Notebook: nanobody variants against a HicA family toxin

A tryptophan in one strand of the target was the most distinctive residue of this site: broad, flat and aromatic. Around it lay a histidine-rich surface, an acidic strand edge and, on the neighbouring helix and loops, several lysines and arginines. The target was a type II toxin-antitoxin system HicA family toxin from unclassified Cyanobacteriota, and the sequence used may be one domain of it. HicA toxins generally act on RNA and are held in check by a partner antitoxin.

Target sequence: MPNLKRSKLLGWLGRQPDVWVEHKGGKHPDLVHVGHGADERRMVLPSHNRSDAYPIGIIQELAQLLGIEDWHKLPEFVRNKVVLHAVG

The binder was a nanobody, a single antibody domain that reaches its target mainly through three loops, CDR1 to CDR3. Both chains are numbered sequentially as shown, not by an antibody scheme.

Starting binder sequence: QVQLVESGGGLVRPGGSLRLSCAASGSSISNADVGWYRQAPGKQRELVARIKPSGSTYYADSVKGRFTISRDNAKNAVYLQMNSLKPEDTAVYYCNAQDFSDDLTEYWGQGTQVTVSS

Structure prediction before any mutation:
Amino acid sequence: MPNLKRSKLLGWLGRQPDVWVEHKGGKHPDLVHVGHGADERRMVLPSHNRSDAYPIGIIQELAQLLGIEDWHKLPEFVRNKVVLHAVG
Amino acid sequence: QVQLVESGGGLVRPGGSLRLSCAASGSSISNADVGWYRQAPGKQRELVARIKPSGSTYYADSVKGRFTISRDNAKNAVYLQMNSLKPEDTAVYYCNAQDFSDDLTEYWGQGTQVTVSS
């Protein structure tokens, strides 16, 4: 699996129209918010690991949260700085 | 490099209003996600409100309808209008900027105290 550093992933997430990242401080994991109101969905990103890679299950969950049909595309989108369409 | 300075905190009675300001210096924050976190004694810091460069906003459920975030790029500043304040809003409020033009770069202010009490 391609490596996906936390700072690069969080930078990419912050560039998405309806995505916000909440830092809880300390050793707590980050919380990713997608959407707003009653349709808001959330996901926990686990604490940074030393290999700068997230488990495949985290990539799959994040892809589902963002509406990315093929989770294999998520690392590519991050590398290429793709901006997803906002929920219209 | 960016320096953030919060102002506008203070003591207010329940039901009152305050307007917090976050002034940035060093570089423009017009292309950053900017927002407010708060931390009450003994609690974890929580996200309150955020505004993207596009103008899109996010609010925690506990403040929706009462708080309004806005930005003024000409003044390199972000504001939090807090209405209908409650004792549970008592906390130190921190301005935060996330610059995501490449990898995430994050800046924090020193905080401003908001106290809602009779």

The structures and the outcomes alike were computed; no effect described here has been tested at the bench.

In the starting model, the target's W20 met R50, K52 and Y58 of the binder's CDR2. The binder's CDR3 ran past the target's helix residues S7, K8, L10 and G11, then R15 and H23. Framework residues Y37 and L47 lay against the target's E22, and Q44 against its H28.

1. Variant R50->K/K52->G, both in CDR2, was predicted likely to disfavor complex formation. R50 had packed on the target's W20. The K52 side chain had hydrogen-bonded to the backbone of G14, Q16 and V19, and had lain against P17 and W20. The variant gave no trustworthy pose. Glycine has no side chain to replace those K52 contacts, which may explain the loss, though the pair was not separated. The starting design remained the best.

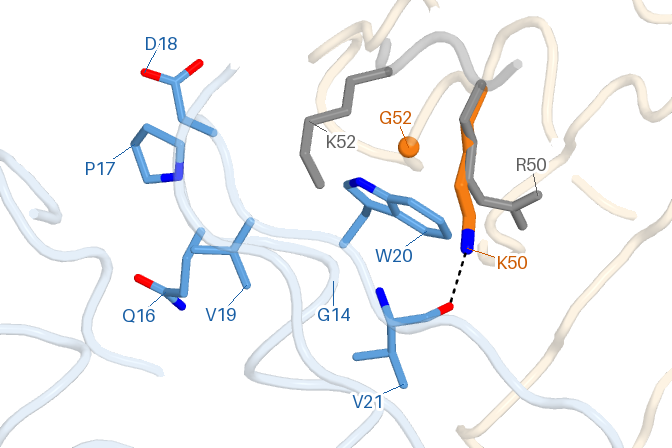
Close-up of K52->G and R50->K near target residues G14, Q16, P17, D18, V19, W20 and V21, with the old side chains gray, the new ones orange and the target's residues blue. Here and below, any dashes link polar atoms that lie close in one sampled model; the discussion ignores those that don't recur across predictions.

2. As long as S56->G/E106->Q was included, the binder was expected to underperform the best design so far. S56, in CDR2, had only grazed the target's P17 and W20. E106, in CDR3, had packed on H23 and hydrogen-bonded to it. Glutamine is similar in size but uncharged, so a weaker pairing with H23 was one possible cause. The variant's pose could not be relied on, and neither mutation was kept.

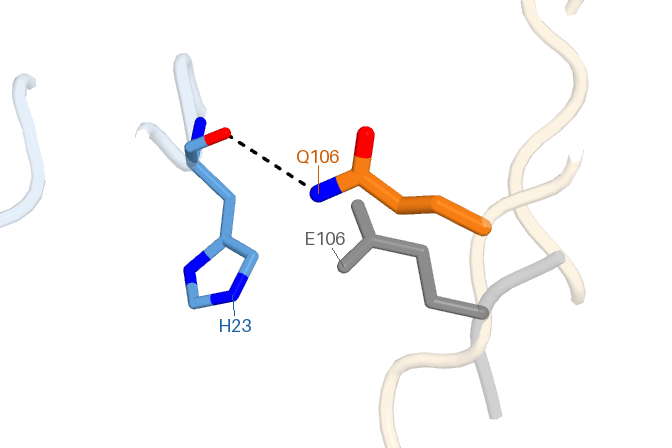
Close-up of E106->Q near the target's H23.

3. The binder bearing K52->S/D103->E was predicted to underperform the best design so far. K52 of CDR2 had bonded to the backbone of G14, Q16 and V19; D103 of CDR3 had packed on S7 and formed a salt bridge with K8. Glutamate kept the negative charge on a longer side chain, whereas serine is much shorter than lysine and probably could not reach as far. No dependable model showed the new contacts. The starting design stood.

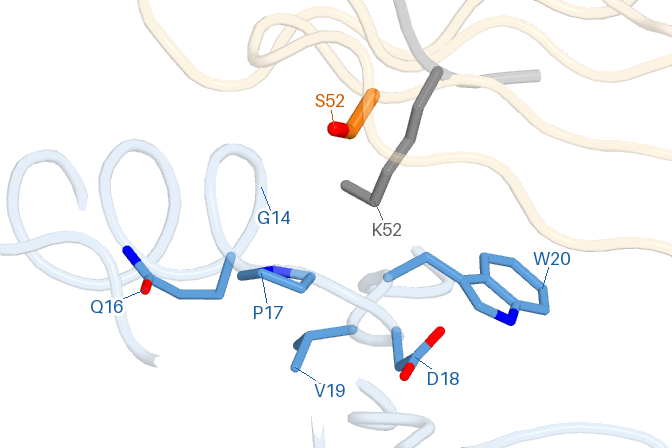
Close-up of K52->S near target residues G14, Q16, P17, D18, V19 and W20.

4. For F100->T/D103->L, both in CDR3, the predicted effect on binding was unfavorable. F100 had packed on the target's G11, G14 and R15, with its backbone hydrogen-bonded to R15. D103 had touched S7 and paired with K8. Threonine is smaller than phenylalanine and not aromatic, so lost packing was a likely contributor, but leucine also removed a charge and the two were not tested apart. The modelled pose was too uncertain to read, and the best design did not change.

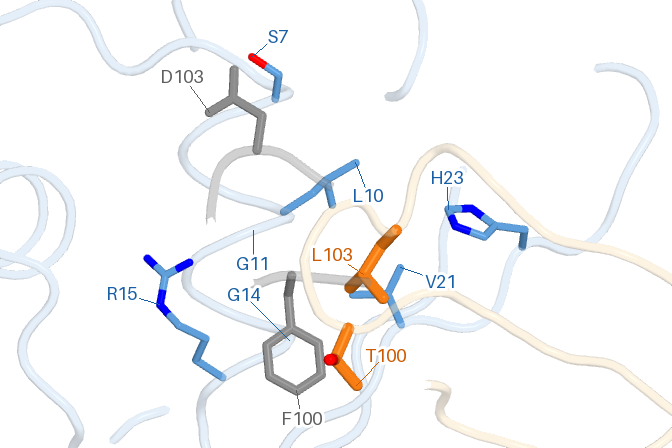
Close-up of F100->T and D103->L near target residues S7, L10, G11, G14, R15, V21 and H23.

5. Variant K52->L/Y58->W, in CDR2, was predicted likely to disfavor complex formation. K52 had held the backbone of G14, Q16 and V19. Y58 had packed on W20, H33 and E40, with hydrogen bonds to H33 and E40. Leucine's nonpolar side chain cannot make the hydrogen bonds that lysine made, a plausible reason for the result. What tryptophan did at 58 stayed unclear, since the variant had no reliable pose. Neither mutation was carried forward.

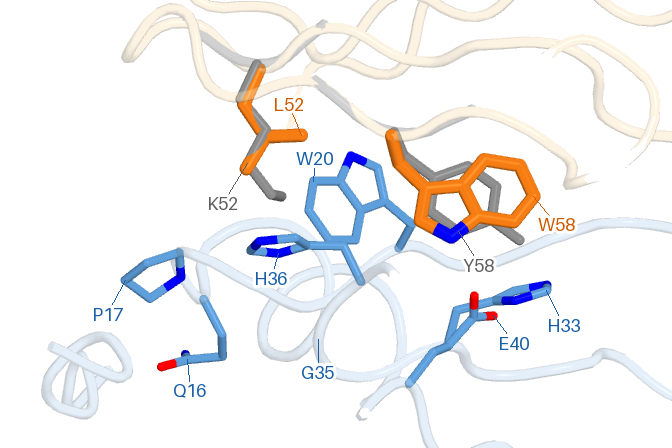
Close-up of Y58->W and K52->L, with the variant laid onto the earlier design's pose, near target residues Q16, P17, W20, H33, G35, H36 and E40.

6. As long as D102->W/L104->N was included, the binder was expected to underperform the best design so far. Both residues sit in CDR3. D102 had formed a salt bridge with the target's K81, and its backbone had bonded to R15. L104 had packed on L10 and shared a backbone-to-backbone hydrogen bond with S7. Tryptophan is a large, mostly nonpolar replacement for a small acid, and may have fitted poorly. With no firm pose, the share due to asparagine was unknown. The starting design was retained.

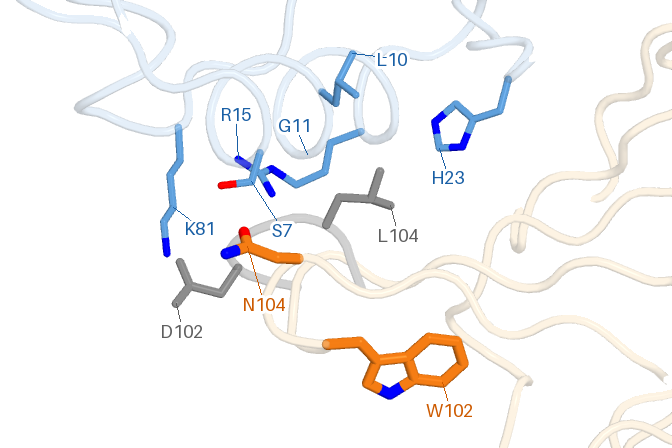
Close-up of L104->N and D102->W, with the variant laid onto the earlier design's pose, near target residues S7, L10, G11, R15, H23 and K81.

7. The binder bearing K52->S/Y58->L was predicted to underperform the best design so far. Both positions are in CDR2: K52 had bonded to the backbone of G14, Q16 and V19, and Y58 had packed on W20, H33 and E40 while hydrogen-bonding to the last two. Serine's short side chain probably could not stand in for lysine. Leucine's part could not be judged, as the modelling settled on no clear arrangement. Both mutations were dropped.

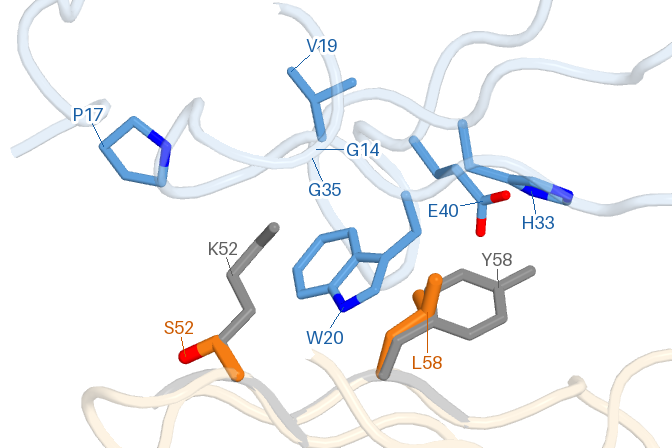
Close-up of Y58->L and K52->S, with the variant laid onto the earlier design's pose, near target residues G14, P17, V19, W20, H33, G35 and E40.

8. For S56->G/S101->P, the predicted effect on binding was unfavorable. S56, in CDR2, had made only slight contact with the target's P17 and W20; S101, in CDR3, had brushed R15 and K81. Contacts this light do not explain the result, and the variant's uncertain pose offered no further clue. The best design was left unchanged.

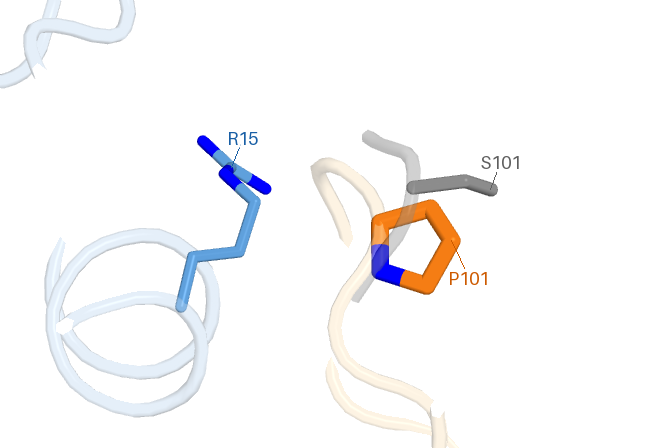
Close-up of S101->P near the target's R15.

9. Variant D103->Y/E106->G, in CDR3, was predicted likely to disfavor complex formation. D103 had packed on S7 and paired with K8, while E106 had packed on and hydrogen-bonded to H23. Glycine has no side chain with which to keep the H23 contact, a probable part of the loss. Tyrosine's effect was not isolated, and no credible pose emerged. The starting design continued as the best.

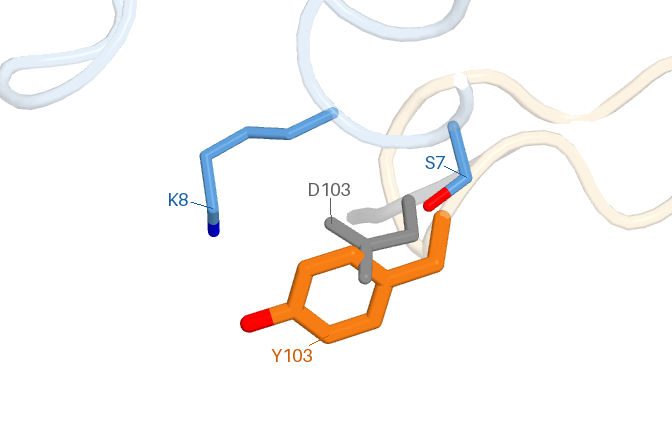
Close-up of D103->Y, with the variant laid onto the earlier design's pose, near target residues S7 and K8.

10. As long as D102->I/L104->K was included, the binder was expected to underperform the best design so far. In CDR3, D102 had paired with K81 and bonded through its backbone to R15; L104 had packed on L10 and bonded backbone to backbone with S7. Lysine's charge is a poor match for the nonpolar L10, which may have counted against the variant. Isoleucine at 102 may also have contributed. The pose was unreliable, and neither mutation was adopted.

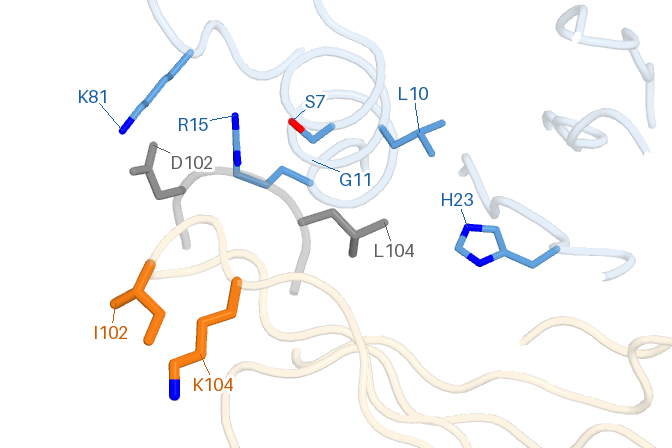
Close-up of L104->K and D102->I, with the variant laid onto the earlier design's pose, near target residues S7, L10, G11, R15, H23 and K81.

11. The binder bearing S56->A/D103->P was predicted to underperform the best design so far. S56 of CDR2 had barely met P17 and W20. D103 of CDR3 had packed on S7 and formed a salt bridge with K8, which proline, being uncharged, cannot do. Whether that loss was enough could not be settled from the contacts, because the variant lacked a confident model and the mutations came together. The starting design was kept.

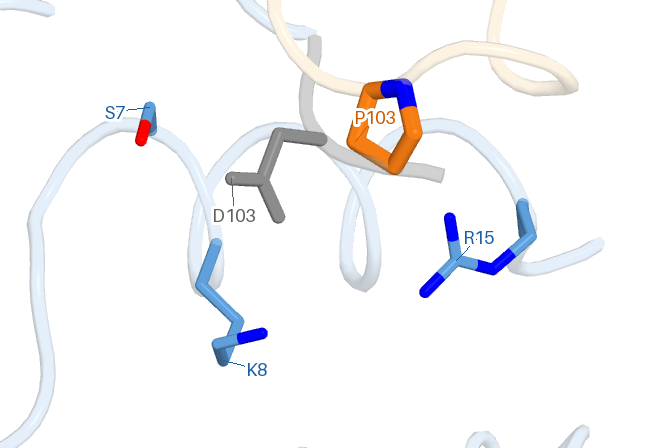
Close-up of D103->P, with the variant laid onto the earlier design's pose, near target residues S7, K8 and R15.

12. For A32->L/Y58->L, the predicted effect on binding was favorable, and by a large margin. Position 32, in CDR1, made no steady target contact before or after. In CDR2, L58 still packed on W20, H33 and E40 but gave up tyrosine's hydrogen bonds to H33 and E40. Elsewhere, S56 now packed on W20, F100 on V21, and D103 hydrogen-bonded to S7; K52 lost P17, and D102 lost its salt bridge with K81. Leucine's nonpolar side chain probably suited W20, but the gain belonged to the pair. Both mutations were carried forward.

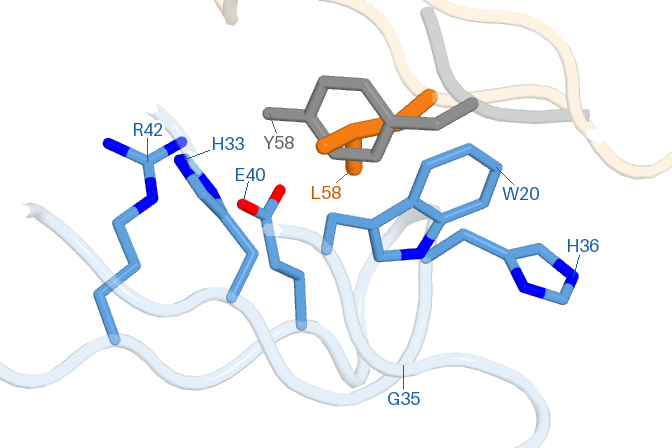
Close-up of Y58->L near target residues W20, H33, G35, H36, E40 and R42.

13. Variant Q98->E/E106->Q, in CDR3 of the new best design, was predicted likely to disfavor complex formation. The Q98 side chain had bonded to the backbone of V21; E98 bonded to H23 instead. Q106 only skimmed H23, where E106 had packed and hydrogen-bonded. D102 regained its salt bridge with K81, but Y37 no longer packed on E22, nor F100 on V21, and the binder's K64 came near the like-charged R42. The lost packing probably outweighed the regained salt bridge. Neither mutation was kept.

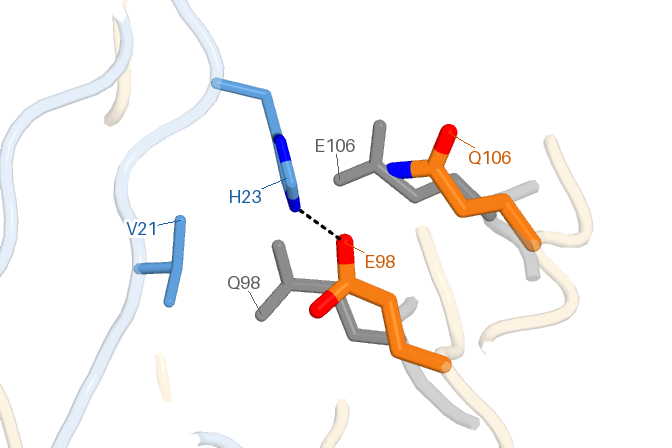
Close-up of Q98->E and E106->Q near target residues V21 and H23.

14. As long as S56->G/E106->Q was included, now alongside L32 and L58, the binder was expected to underperform the best design so far. S56 had packed on W20, which G56 scarcely touched. Q106 bonded to the backbone of H23 in place of E106's earlier contacts. K52 gained P17 and L104 gained S7, but framework residue Y37 lost both E22 and the backbone of H23, and L47 lost its backbone bond to E22. That weaker framework contact was a likely cause. The best design stayed as it was.

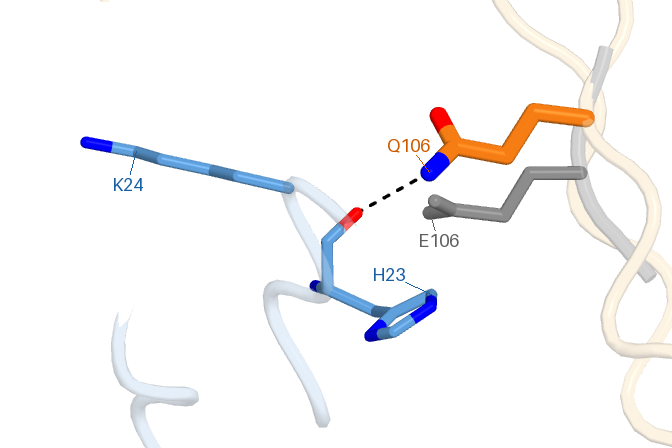
Close-up of E106->Q near target residues H23 and K24.

15. The binder bearing D102->N/D103->S was predicted to perform about like the best design so far. In CDR3, N102 kept the backbone hydrogen bond to R15, and S103 still packed on S7 but lost the hydrogen bond to it. L104 gained packing on H23, while Y37 lost its bond to the backbone of H23. Both replacements are small and polar, which may be why the change was tolerated. With no predicted gain, they were not carried forward.

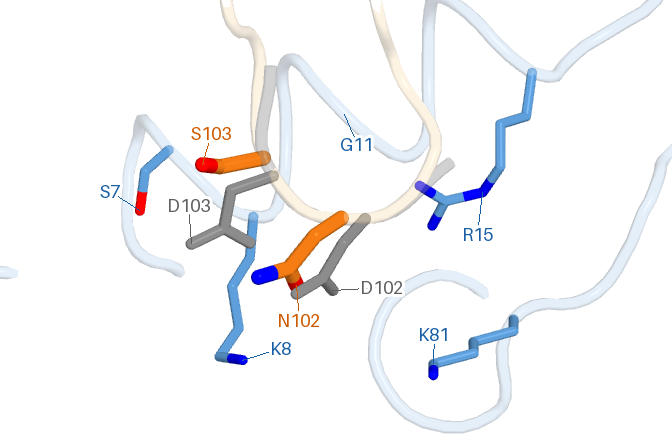
Close-up of D103->S and D102->N near target residues S7, K8, G11, R15 and K81.

16. For R50->P/L104->N, the predicted effect on binding was favorable. In CDR2, P50 still packed on W20. In CDR3, N104 kept its packing on L10 and added a hydrogen bond to H23, which Q98 now also packed on and bonded to. In exchange, S56 lost W20, D103 its bond to S7, and E106 its bond to H23. Asparagine's polar side chain probably helped by reaching H23, though proline's share was not isolated. Both mutations joined L32 and L58 in the best design.

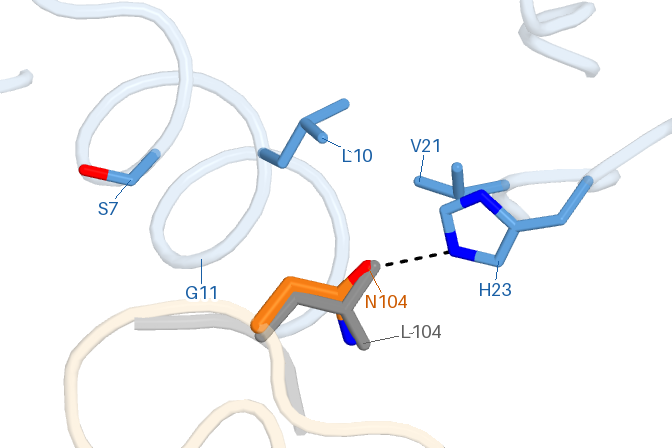
Close-up of L104->N near target residues S7, L10, G11, V21 and H23.

17. Variant K52->V/D103->Y was predicted likely to disfavor complex formation, strongly so. K52, in CDR2, had hydrogen-bonded to the backbone of G14 and V19 and packed on W20; D103, in CDR3, had packed on S7 and paired with K8. Valine is nonpolar and cannot supply lysine's hydrogen bonds, a likely contributor, with tyrosine's share unresolved. The pose was not dependable, and the best design held its place.

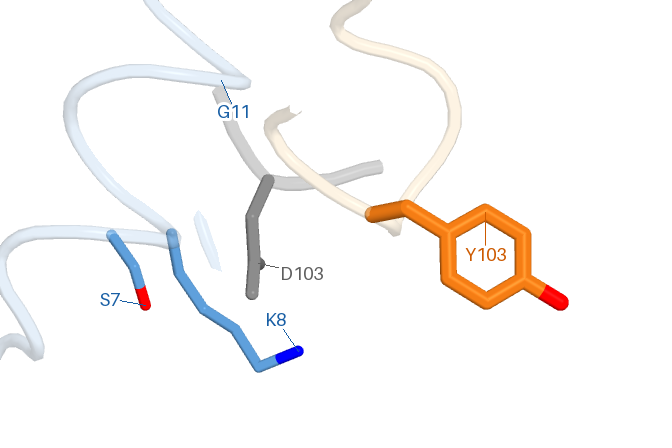
Close-up of D103->Y, with the variant laid onto the earlier design's pose, near target residues S7, K8 and G11.

18. As long as K52->H/F100->V was included, the binder was expected to fall far short of the best design so far. K52 had bonded to the backbone of G14 and V19 and packed on W20. F100, in CDR3, had packed on L10, G11, G14 and V21, with its backbone bonded to R15. Valine is smaller than phenylalanine and lacks its aromatic ring, so reduced packing probably contributed; histidine's part was not separated. No trustworthy pose was obtained, and both mutations were rejected.

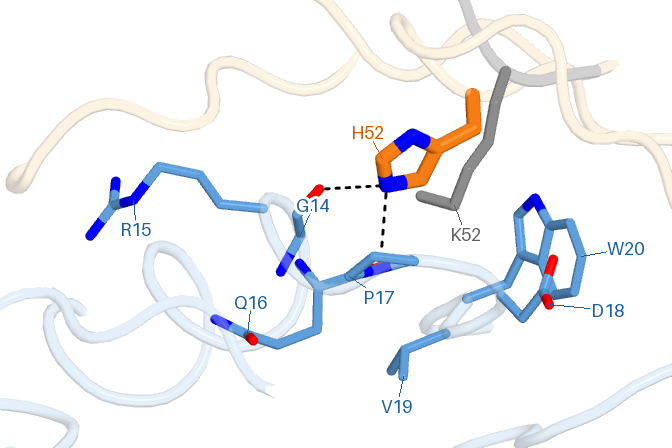
Close-up of K52->H near target residues G14, R15, Q16, P17, D18, V19 and W20.

The overall best was therefore the design from variant 16, carrying A32->L, R50->P, Y58->L and L104->N. It was predicted to bind far better than the start, with moderate confidence in its modelled interface.

Final binder sequence: QVQLVESGGGLVRPGGSLRLSCAASGSSISNLDVGWYRQAPGKQRELVAPIKPSGSTLYADSVKGRFTISRDNAKNAVYLQMNSLKPEDTAVYYCNAQDFSDDNTEYWGQGTQVTVSS

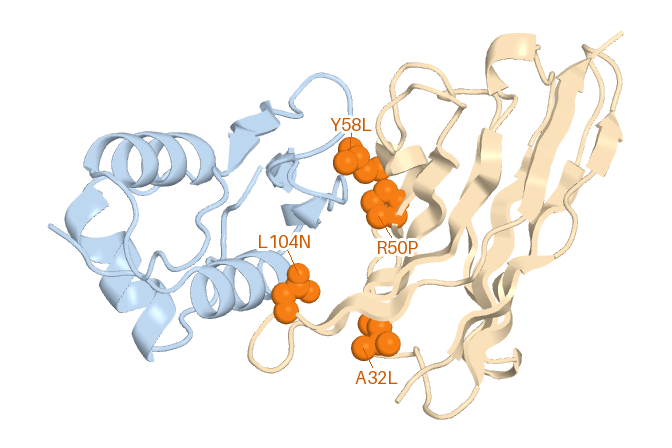
The whole final complex, with the target pale blue, the binder pale orange and the side chains that differ from the start shown as orange spheres.

What this target wants from a binder, as far as the predictions favor anything, begins at W20. They favored nonpolar cover there, with L58 and P50 packing on it, although each arrived with a partner mutation. Beside them, K52 looked hardest to replace: glycine, serine, leucine, valine and histidine all fared worse, always in combination. A long side chain able to hydrogen-bond to the target's backbone at G14 and V19 seems the safest choice.

In CDR3, the predictions favored keeping the large aromatic F100 over the target's L10, G11, G14 and V21; threonine and valine both came with losses. N104 suited a spot between L10 and H23, where a polar but uncharged side chain could serve both, whereas lysine there appeared in a losing pair. E106 was best left alone, since variants with glutamine or glycine all ranked lower. Positions 102 and 103 tolerated small polar residues together, but bulky nonpolar residues at 102, and glutamate, leucine, tyrosine or proline at 103, appeared only in weaker variants. Finally, the framework contacts of Y37 and L47 with E22 and H23 deserve protection, because two weaker variants loosened them.